Tuning a nanobody against a DUF1508 domain-containing protein

A tryptophan sits on a strand of this target, a DUF1508 domain-containing protein, with a tyrosine close by. Glutamates, a lysine and an arginine lie on the surrounding strands, so the site offers our 119-residue nanobody both aromatic rings and charges. Every structure and outcome here is computed, and none has been measured.

The target sequence is: MYSNQNVEVEFKKYNDGNVICEFWHYSSHYQYGCQSLKFRNIDSINKIKQKLEVAKKVIAGECLIDEQLI

The starting nanobody is: QVQLQESGGGLVQAGGSLRLSCAASGSVDGIRLMGWYRQAPGKLRELVAAIGKLGVTIYADSVKGRFTISRDNAKNTVYLQMNSLKAEDTAVYYCNAVIKEYDRLIAYWGQGTQVTVSS

Structure prediction before any mutation:
Amino acid sequence: MYSNQNVEVEFKKYNDGNVICEFWHYSSHYQYGCQSLKFRNIDSINKIKQKLEVAKKVIAGECLIDEQLI
Amino acid sequence: QVQLQESGGGLVQAGGSLRLSCAASGSVDGIRLMGWYRQAPGKLRELVAAIGKLGVTIYADSVKGRFTISRDNAKNTVYLQMNSLKAEDTAVYYCNAVIKEYDRLIAYWGQGTQVTVSS
């Protein structure tokens, strides 16, 4: 059984035509109660895989989003 | 800039209820998270409850089951319903809003509202 993951996902389109999936996580352990991880349509496949592994661990409650990945 | 106006604090007997309100105005479109922190004398400010843009809520363990956060998007206002109040809930409650600007997060704070729970 998984806990409530406290996540929101939102898609945004920017003026330059880029589409970004924003993965937001909410936790009292963040300085401001939240942090995001962005999946960009221009990310390499390896970068996407790396971010997906982080997202999985965040959903499982194993880590927080590292600001270096944003 | 975002301005936050809290209301609804006061004195209440233990076991009672209060409802806090926080209205946001100004550049509110980017608000990602709104909620309350509280600070009792001599203690660190702590998160009480917060609600995300799409409605995900978080609560401190000490208030789960007693406090409920909700939002009225049309008014850019969040509410904290506080039930079964205890003396240890006595604190100044600060409304908080977090906005994303470019690649950074910026926090805005209200002036605070006193909640005092008497026995």

Numbering runs sequentially along each chain, with no antibody scheme. Mutations are always in the nanobody, and each step is compared with the parent sequence, the best design so far.

Step 1 changes glycine 52 to tyrosine and leucine 105 to methionine, and predicted affinity is much lower. In the parent, Gly52 in CDR2 only grazes the target's Glu8 and Tyr26, while Leu105 in CDR3 rests against its Trp24, Tyr32 and Cys34. The mutant cannot be placed reliably, so the cause is unclear.

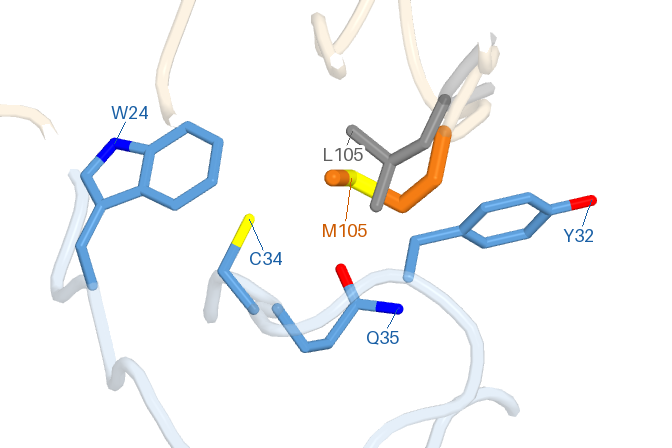
Leucine 105 to methionine near Trp24, Tyr32 and Cys34, with the old side chain gray, the new one orange and target residues blue. In every panel, a dashed line is a polar contact in that particular model; the text follows the consensus of the predictions, so the two can differ.

Step 2, isoleucine 58 to valine with leucine 105 to tyrosine, is predicted to be neutral. The shorter Val58 in CDR2 keeps the target's Asn6 and Tyr26 but loses Ser27. Tyr105 covers the same patch as leucine and adds a hydrogen bond to the target's Gln35, suggesting room for a ring. The parent stays.

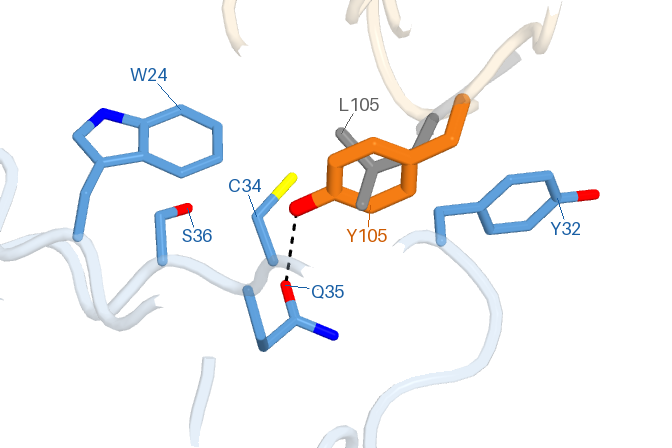
Leucine 105 to tyrosine, with the target's Trp24, Tyr32, Cys34 and Gln35.

Step 3 takes glycine 52 to arginine and tyrosine 102 to phenylalanine, leaving predicted affinity about the same. Arg52 forms salt bridges with the target's Glu8 and Glu10, and Phe102 makes a backbone hydrogen bond with its Lys38. However, the nanobody's Lys53 and Leu54 let go of those glutamates, so the arginine may simply replace its neighbors' contacts.

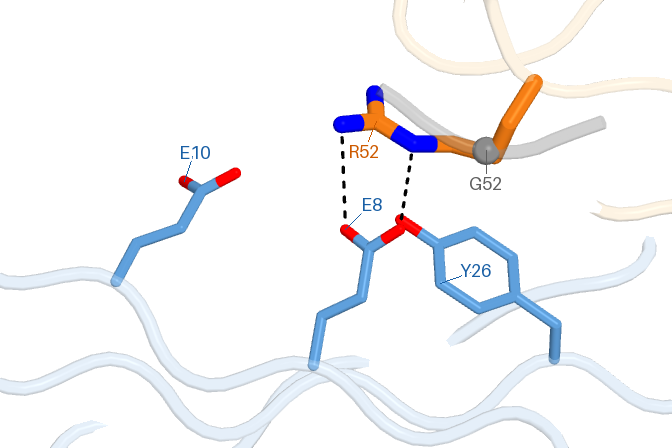
Glycine 52 to arginine beside the target's Glu8, Glu10 and Tyr26.

In step 4, arginine 32 to leucine and threonine 57 to asparagine are predicted to diminish binding sharply. The parent's Arg32, in CDR1, pairs with the target's Glu8 and Glu10, lies against Trp24 and hydrogen-bonds to Tyr26, whereas Thr57 hardly meets the target. No dependable complex emerges, but leucine could make none of arginine's polar bonds.

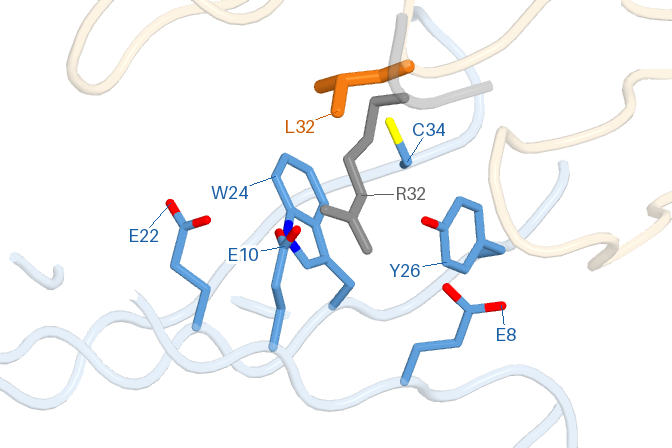
Arginine 32 to leucine, with the target's Glu8, Glu10, Trp24 and Tyr26.

Step 5 pairs arginine 32 to lysine with leucine 33 to phenylalanine, and is predicted to be deleterious. Lys32 holds the target's Glu10 and Trp24 but misses Glu8 and Tyr26. Phe33 touches the same target residues as leucine: Tyr26, Gly33 and Cys34. Keeping a positive charge at 32 does not appear to be enough for this pair.

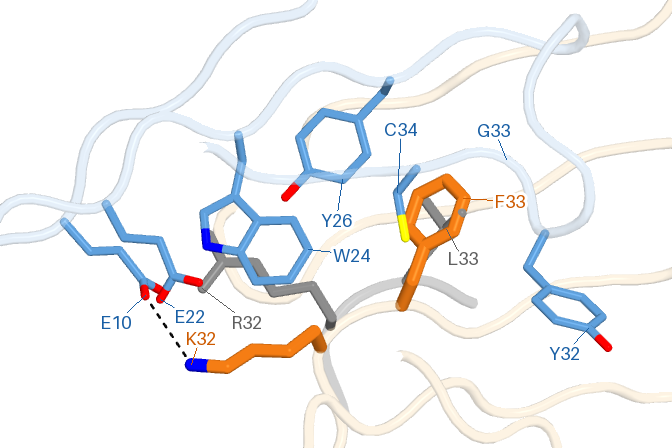
Arginine 32 to lysine and leucine 33 to phenylalanine, near the target's Glu10, Trp24, Tyr26 and Cys34.

Step 6 changes isoleucine 58 to glutamine and aspartate 103 to phenylalanine, with little effect on predicted affinity. Gln58 retains only the target's Tyr26, and Phe103 in CDR3 gives up the salt bridge to its Lys38. That bridge looks dispensable, perhaps because water competes for exposed charges.

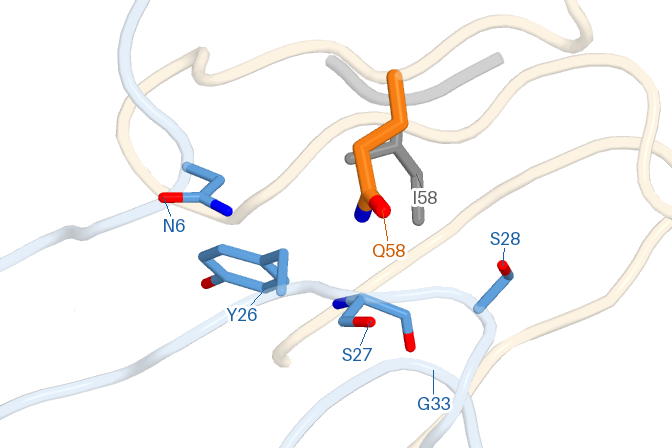
Isoleucine 58 to glutamine beside the target's Asn6, Tyr26 and Ser27.

Step 7 combines arginine 32 to leucine with glycine 55 to serine, and predicted affinity is lower. The parent's Gly55 hydrogen-bonds through its backbone to the target's Glu8. The mutant's placement is too uncertain to show whether that bond survives.

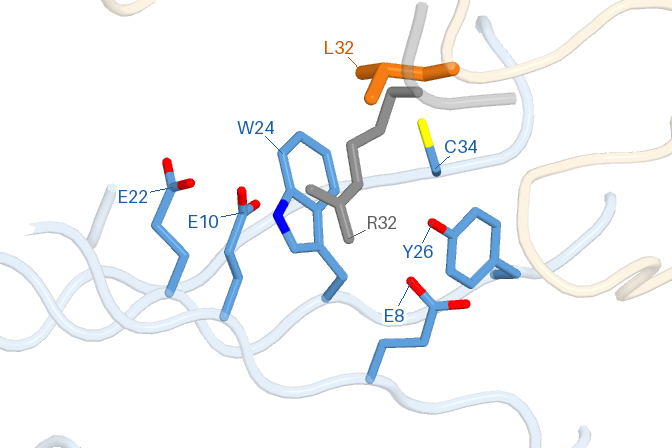
Arginine 32 to leucine among the target's Glu8, Glu10, Trp24 and Tyr26.

Step 8, arginine 32 to leucine with lysine 100 to arginine, is predicted to diminish binding. Lys100 in CDR3 lies against the target's Trp24, near the like-charged Lys38. Again there is no reliable complex. Leu32 has now fared poorly with three different partners, making it the likely common cause, though it is never tested alone.

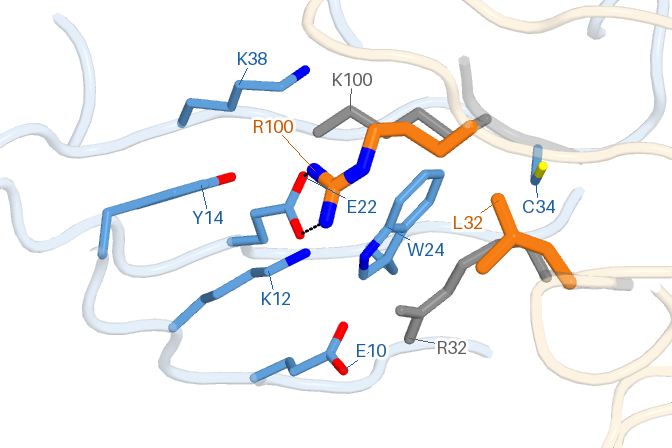
Lysine 100 to arginine and arginine 32 to leucine, around the target's Glu10, Trp24 and Lys38.

For step 9, leucine 33 to proline and lysine 53 to leucine, the prediction is neutral. Pro33 keeps the target's Tyr26 and Cys34, while Leu53 trades the Glu10 salt bridge for a backbone hydrogen bond with Glu8. The nanobody's Arg32 loses some polar contacts, but its Lys100 gains hydrogen bonds to the target's Gln35 and Ser36, which may compensate.

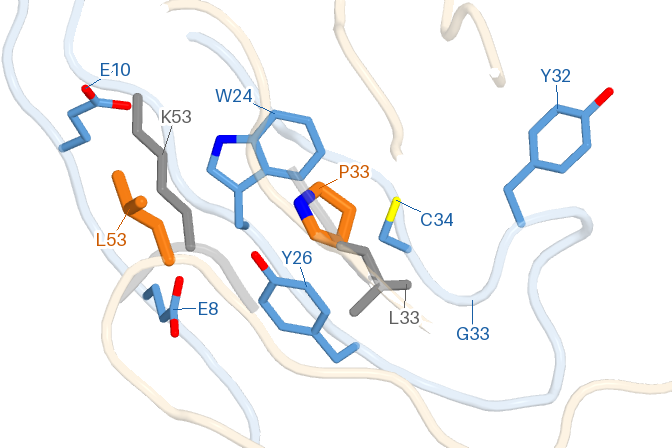
Leucine 33 to proline and lysine 53 to leucine, with the target's Glu8, Glu10, Tyr26 and Cys34.

Step 10 changes arginine 32 to methionine and leucine 54 to lysine, and predicted affinity drops. Met32 keeps only the packing against the target's Trp24. Lys54 preserves leucine's contacts with the target's Glu8 and adds a hydrogen bond to the Val9 backbone. As with leucine, a nonpolar side chain at 32 seems poorly matched to the polar groups around it.

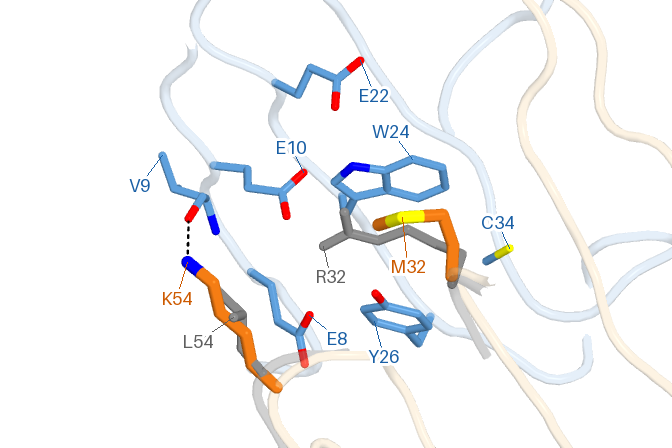
Arginine 32 to methionine and leucine 54 to lysine, near the target's Glu8, Val9 and Trp24.

Step 11 takes arginine 32 to glutamine and valine 56 to threonine, and is predicted to boost binding. Gln32 forgoes the salt bridges but packs against the target's Trp24 and hydrogen-bonds to both Trp24 and Tyr26. Thr56 in CDR2, similar in shape to valine, keeps its contacts and adds a hydrogen bond to the target's Glu8. The nanobody's Asp103 also reaches the target's Arg40. Neither mutation can be credited alone, but position 32 apparently needs no charge. Both enter the parent sequence.

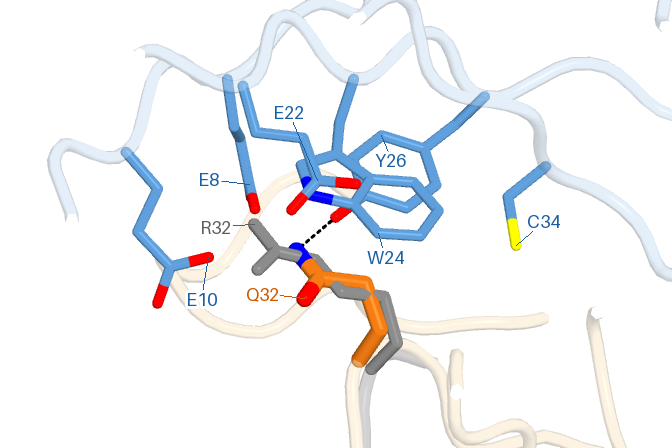
Arginine 32 to glutamine, with the target's Glu8, Glu10, Trp24 and Tyr26.

Step 12, leucine 33 to arginine with aspartate 103 to arginine, is predicted to be strongly deleterious. Arg33 keeps leucine's contacts and bonds to the backbone of the target's Tyr32, while Arg103 loses the bridges to its Lys38 and Arg40. Since removing the aspartate was tolerated earlier, charge repulsion at 103 or a partly buried charge at 33 is a likelier explanation.

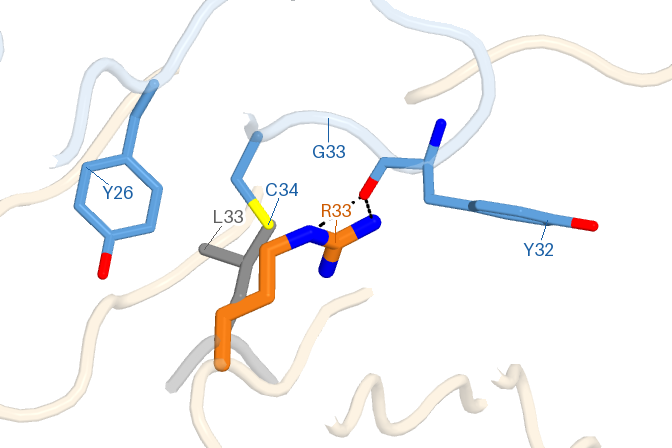
Leucine 33 to arginine beside the target's Tyr26, Tyr32, Gly33 and Cys34.

Step 13 changes isoleucine 58 to histidine and alanine 107 to phenylalanine, and predicted affinity falls steeply. His58 touches only the target's Tyr26, but so did the tolerated glutamine. Phe107 in CDR3 still meets the target's Tyr32, while the framework's Tyr37 loses its hydrogen bond to the target's Gln31 backbone. The added bulk may push the surfaces out of register.

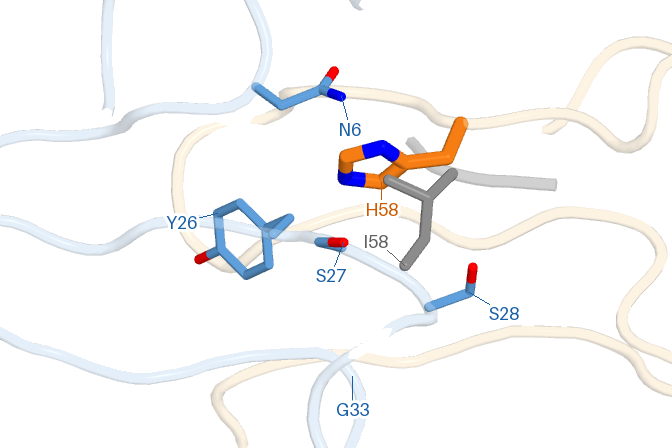
Isoleucine 58 to histidine near the target's Asn6, Tyr26 and Ser27.

With step 14, glycine 52 to serine and glutamate 101 to proline, predicted affinity is higher. Where glycine barely reached, Ser52 hydrogen-bonds to the target's Glu8 and packs against Tyr26, although the nanobody's residues 53 to 55 lose their backbone bonds with Glu8. Position 101 makes no lasting contact before or after, but proline might stiffen CDR3. Both mutations join the parent sequence.

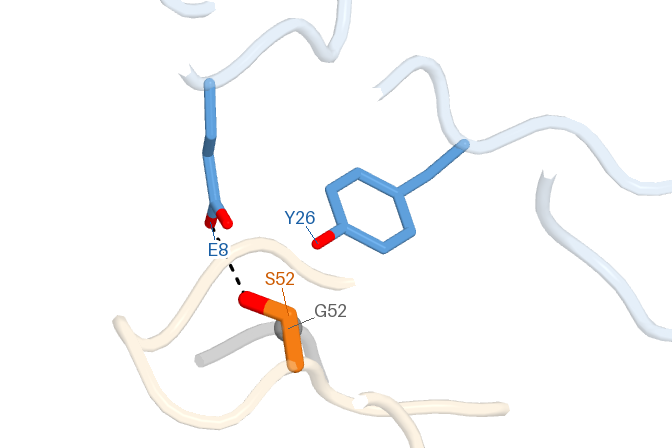
Glycine 52 to serine, with the target's Glu8 and Tyr26.

Step 15, serine 52 to asparagine with isoleucine 58 to aspartate, is predicted to diminish binding greatly. Asn52 loses the hydrogen bond to the target's Glu8, and Asp58 abandons its Tyr26, Ser27 and Gly33. The nanobody's Tyr37 and Leu47 lose contacts too. A short, charged side chain probably makes a poor cover for the target's tyrosine.

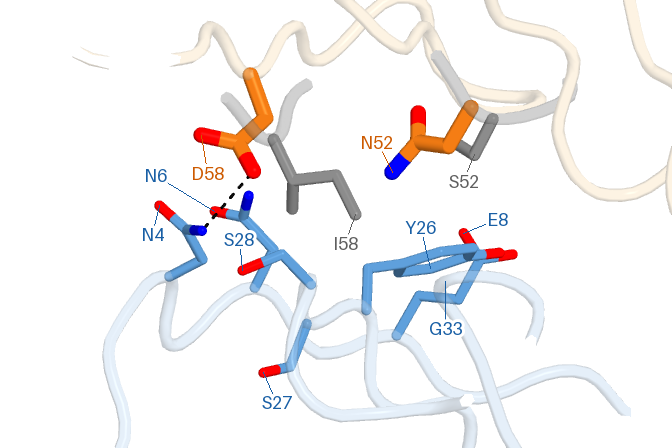
Isoleucine 58 to aspartate and serine 52 to asparagine, near the target's Glu8, Tyr26 and Ser27.

In step 16, threonine 56 to proline and arginine 104 to leucine are predicted to be deleterious. Pro56 touches the target's Glu8 but has no hydrogen to donate to it, and loses Asn6 and Tyr26. Position 104 has no stable contact either way, so suspicion falls on the proline.

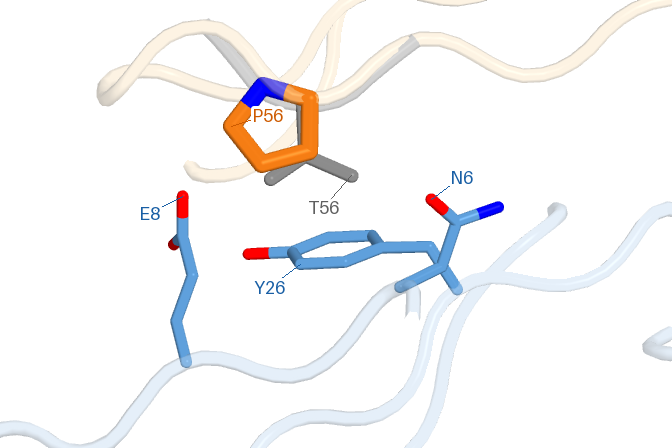
Threonine 56 to proline beside the target's Asn6, Glu8 and Tyr26.

Step 17 changes glutamine 32 to tryptophan and lysine 53 to aspartate, and predicted affinity is far lower. The complex cannot be modelled with confidence. Tryptophan may crowd the spot where glutamine met the target's Trp24 and Tyr26, and aspartate would put a negative charge where lysine paired with its Glu10.

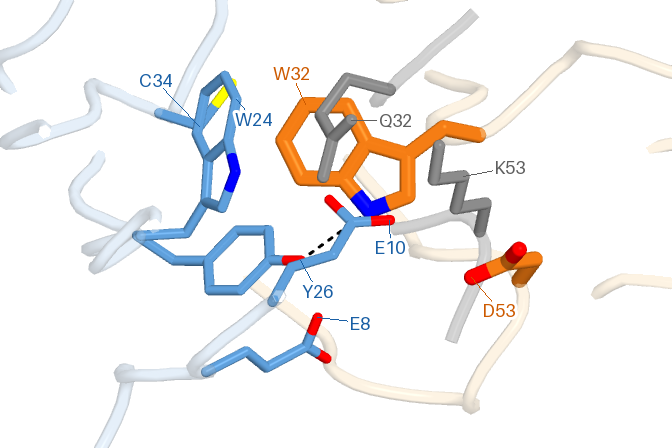
Glutamine 32 to tryptophan and lysine 53 to aspartate, with the target's Glu10, Trp24 and Tyr26.

Step 18, leucine 33 to valine with alanine 107 to glycine, is predicted to diminish binding. Val33 no longer reaches the target's Gly33, and Gly107 only brushes its Tyr32. Pro33 lost that same glycine contact in a neutral step, so the thinner packing at 107 may matter more.

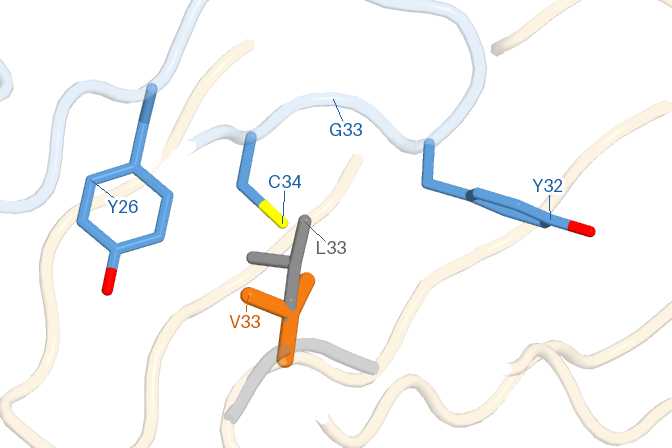
Leucine 33 to valine near the target's Tyr26, Gly33 and Cys34.

Step 19 takes tyrosine 102 to arginine and aspartate 103 to asparagine, and is predicted to be neutral. Arg102 loses the backbone hydrogen bond with the target's Lys38, and Asn103 merely skims its Lys38, Arg40 and Ile70. Once more, this edge seems to contribute little, and the parent stays.

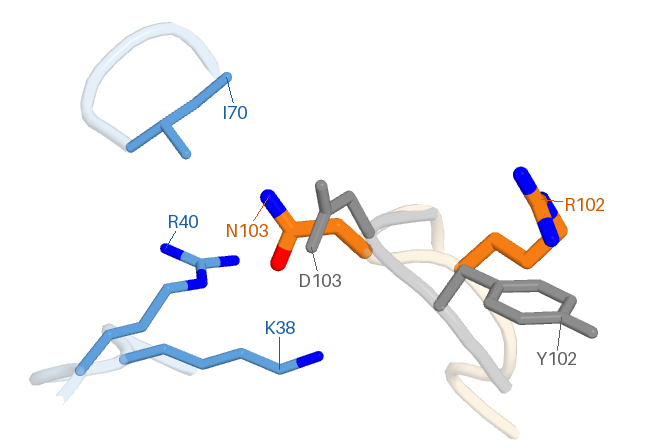
Aspartate 103 to asparagine and tyrosine 102 to arginine, by the target's Lys38, Arg40 and Ile70.

The best design overall comes from step 14 and carries Gln32, Ser52, Thr56 and Pro101. Its predicted affinity is much higher than at the start, with moderate confidence in the modelled interface.

Its sequence is: QVQLQESGGGLVQAGGSLRLSCAASGSVDGIQLMGWYRQAPGKLRELVAAISKLGTTIYADSVKGRFTISRDNAKNTVYLQMNSLKAEDTAVYYCNAVIKPYDRLIAYWGQGTQVTVSS

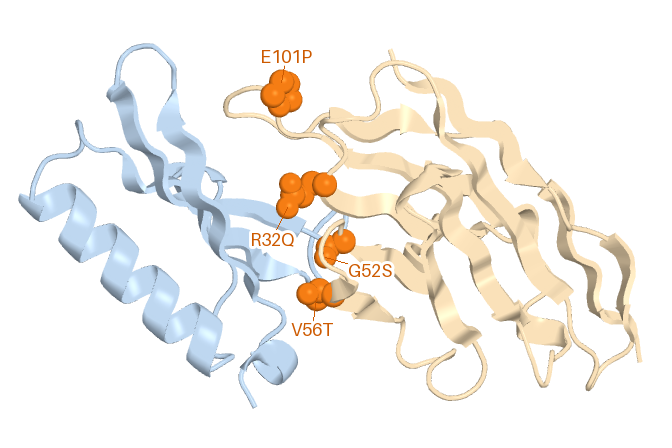
The final complex, with the target pale blue, the nanobody pale orange and the side chains that differ from the start as orange spheres.

The predictions favor a binder that covers the target's Trp24, Tyr26 and Tyr32 and offers hydrogen bonds to its Glu8. On the nanobody, that means a polar glutamine at 32 against the first two rings, and small hydroxyl side chains at 52 and 56 facing the glutamate. Leucine at 33, isoleucine at 58, leucine or tyrosine at 105 and a compact alanine at 107 supply the packing. The salt bridges from 53 and 103 appear optional.

Because mutations came in pairs, the warnings are inferences. The predictions disfavor nonpolar or bulky residues at 32, proline at 56, aspartate or histidine at 58, phenylalanine or glycine at 107, and charge reversals at 53 or 103 that set like charges face to face.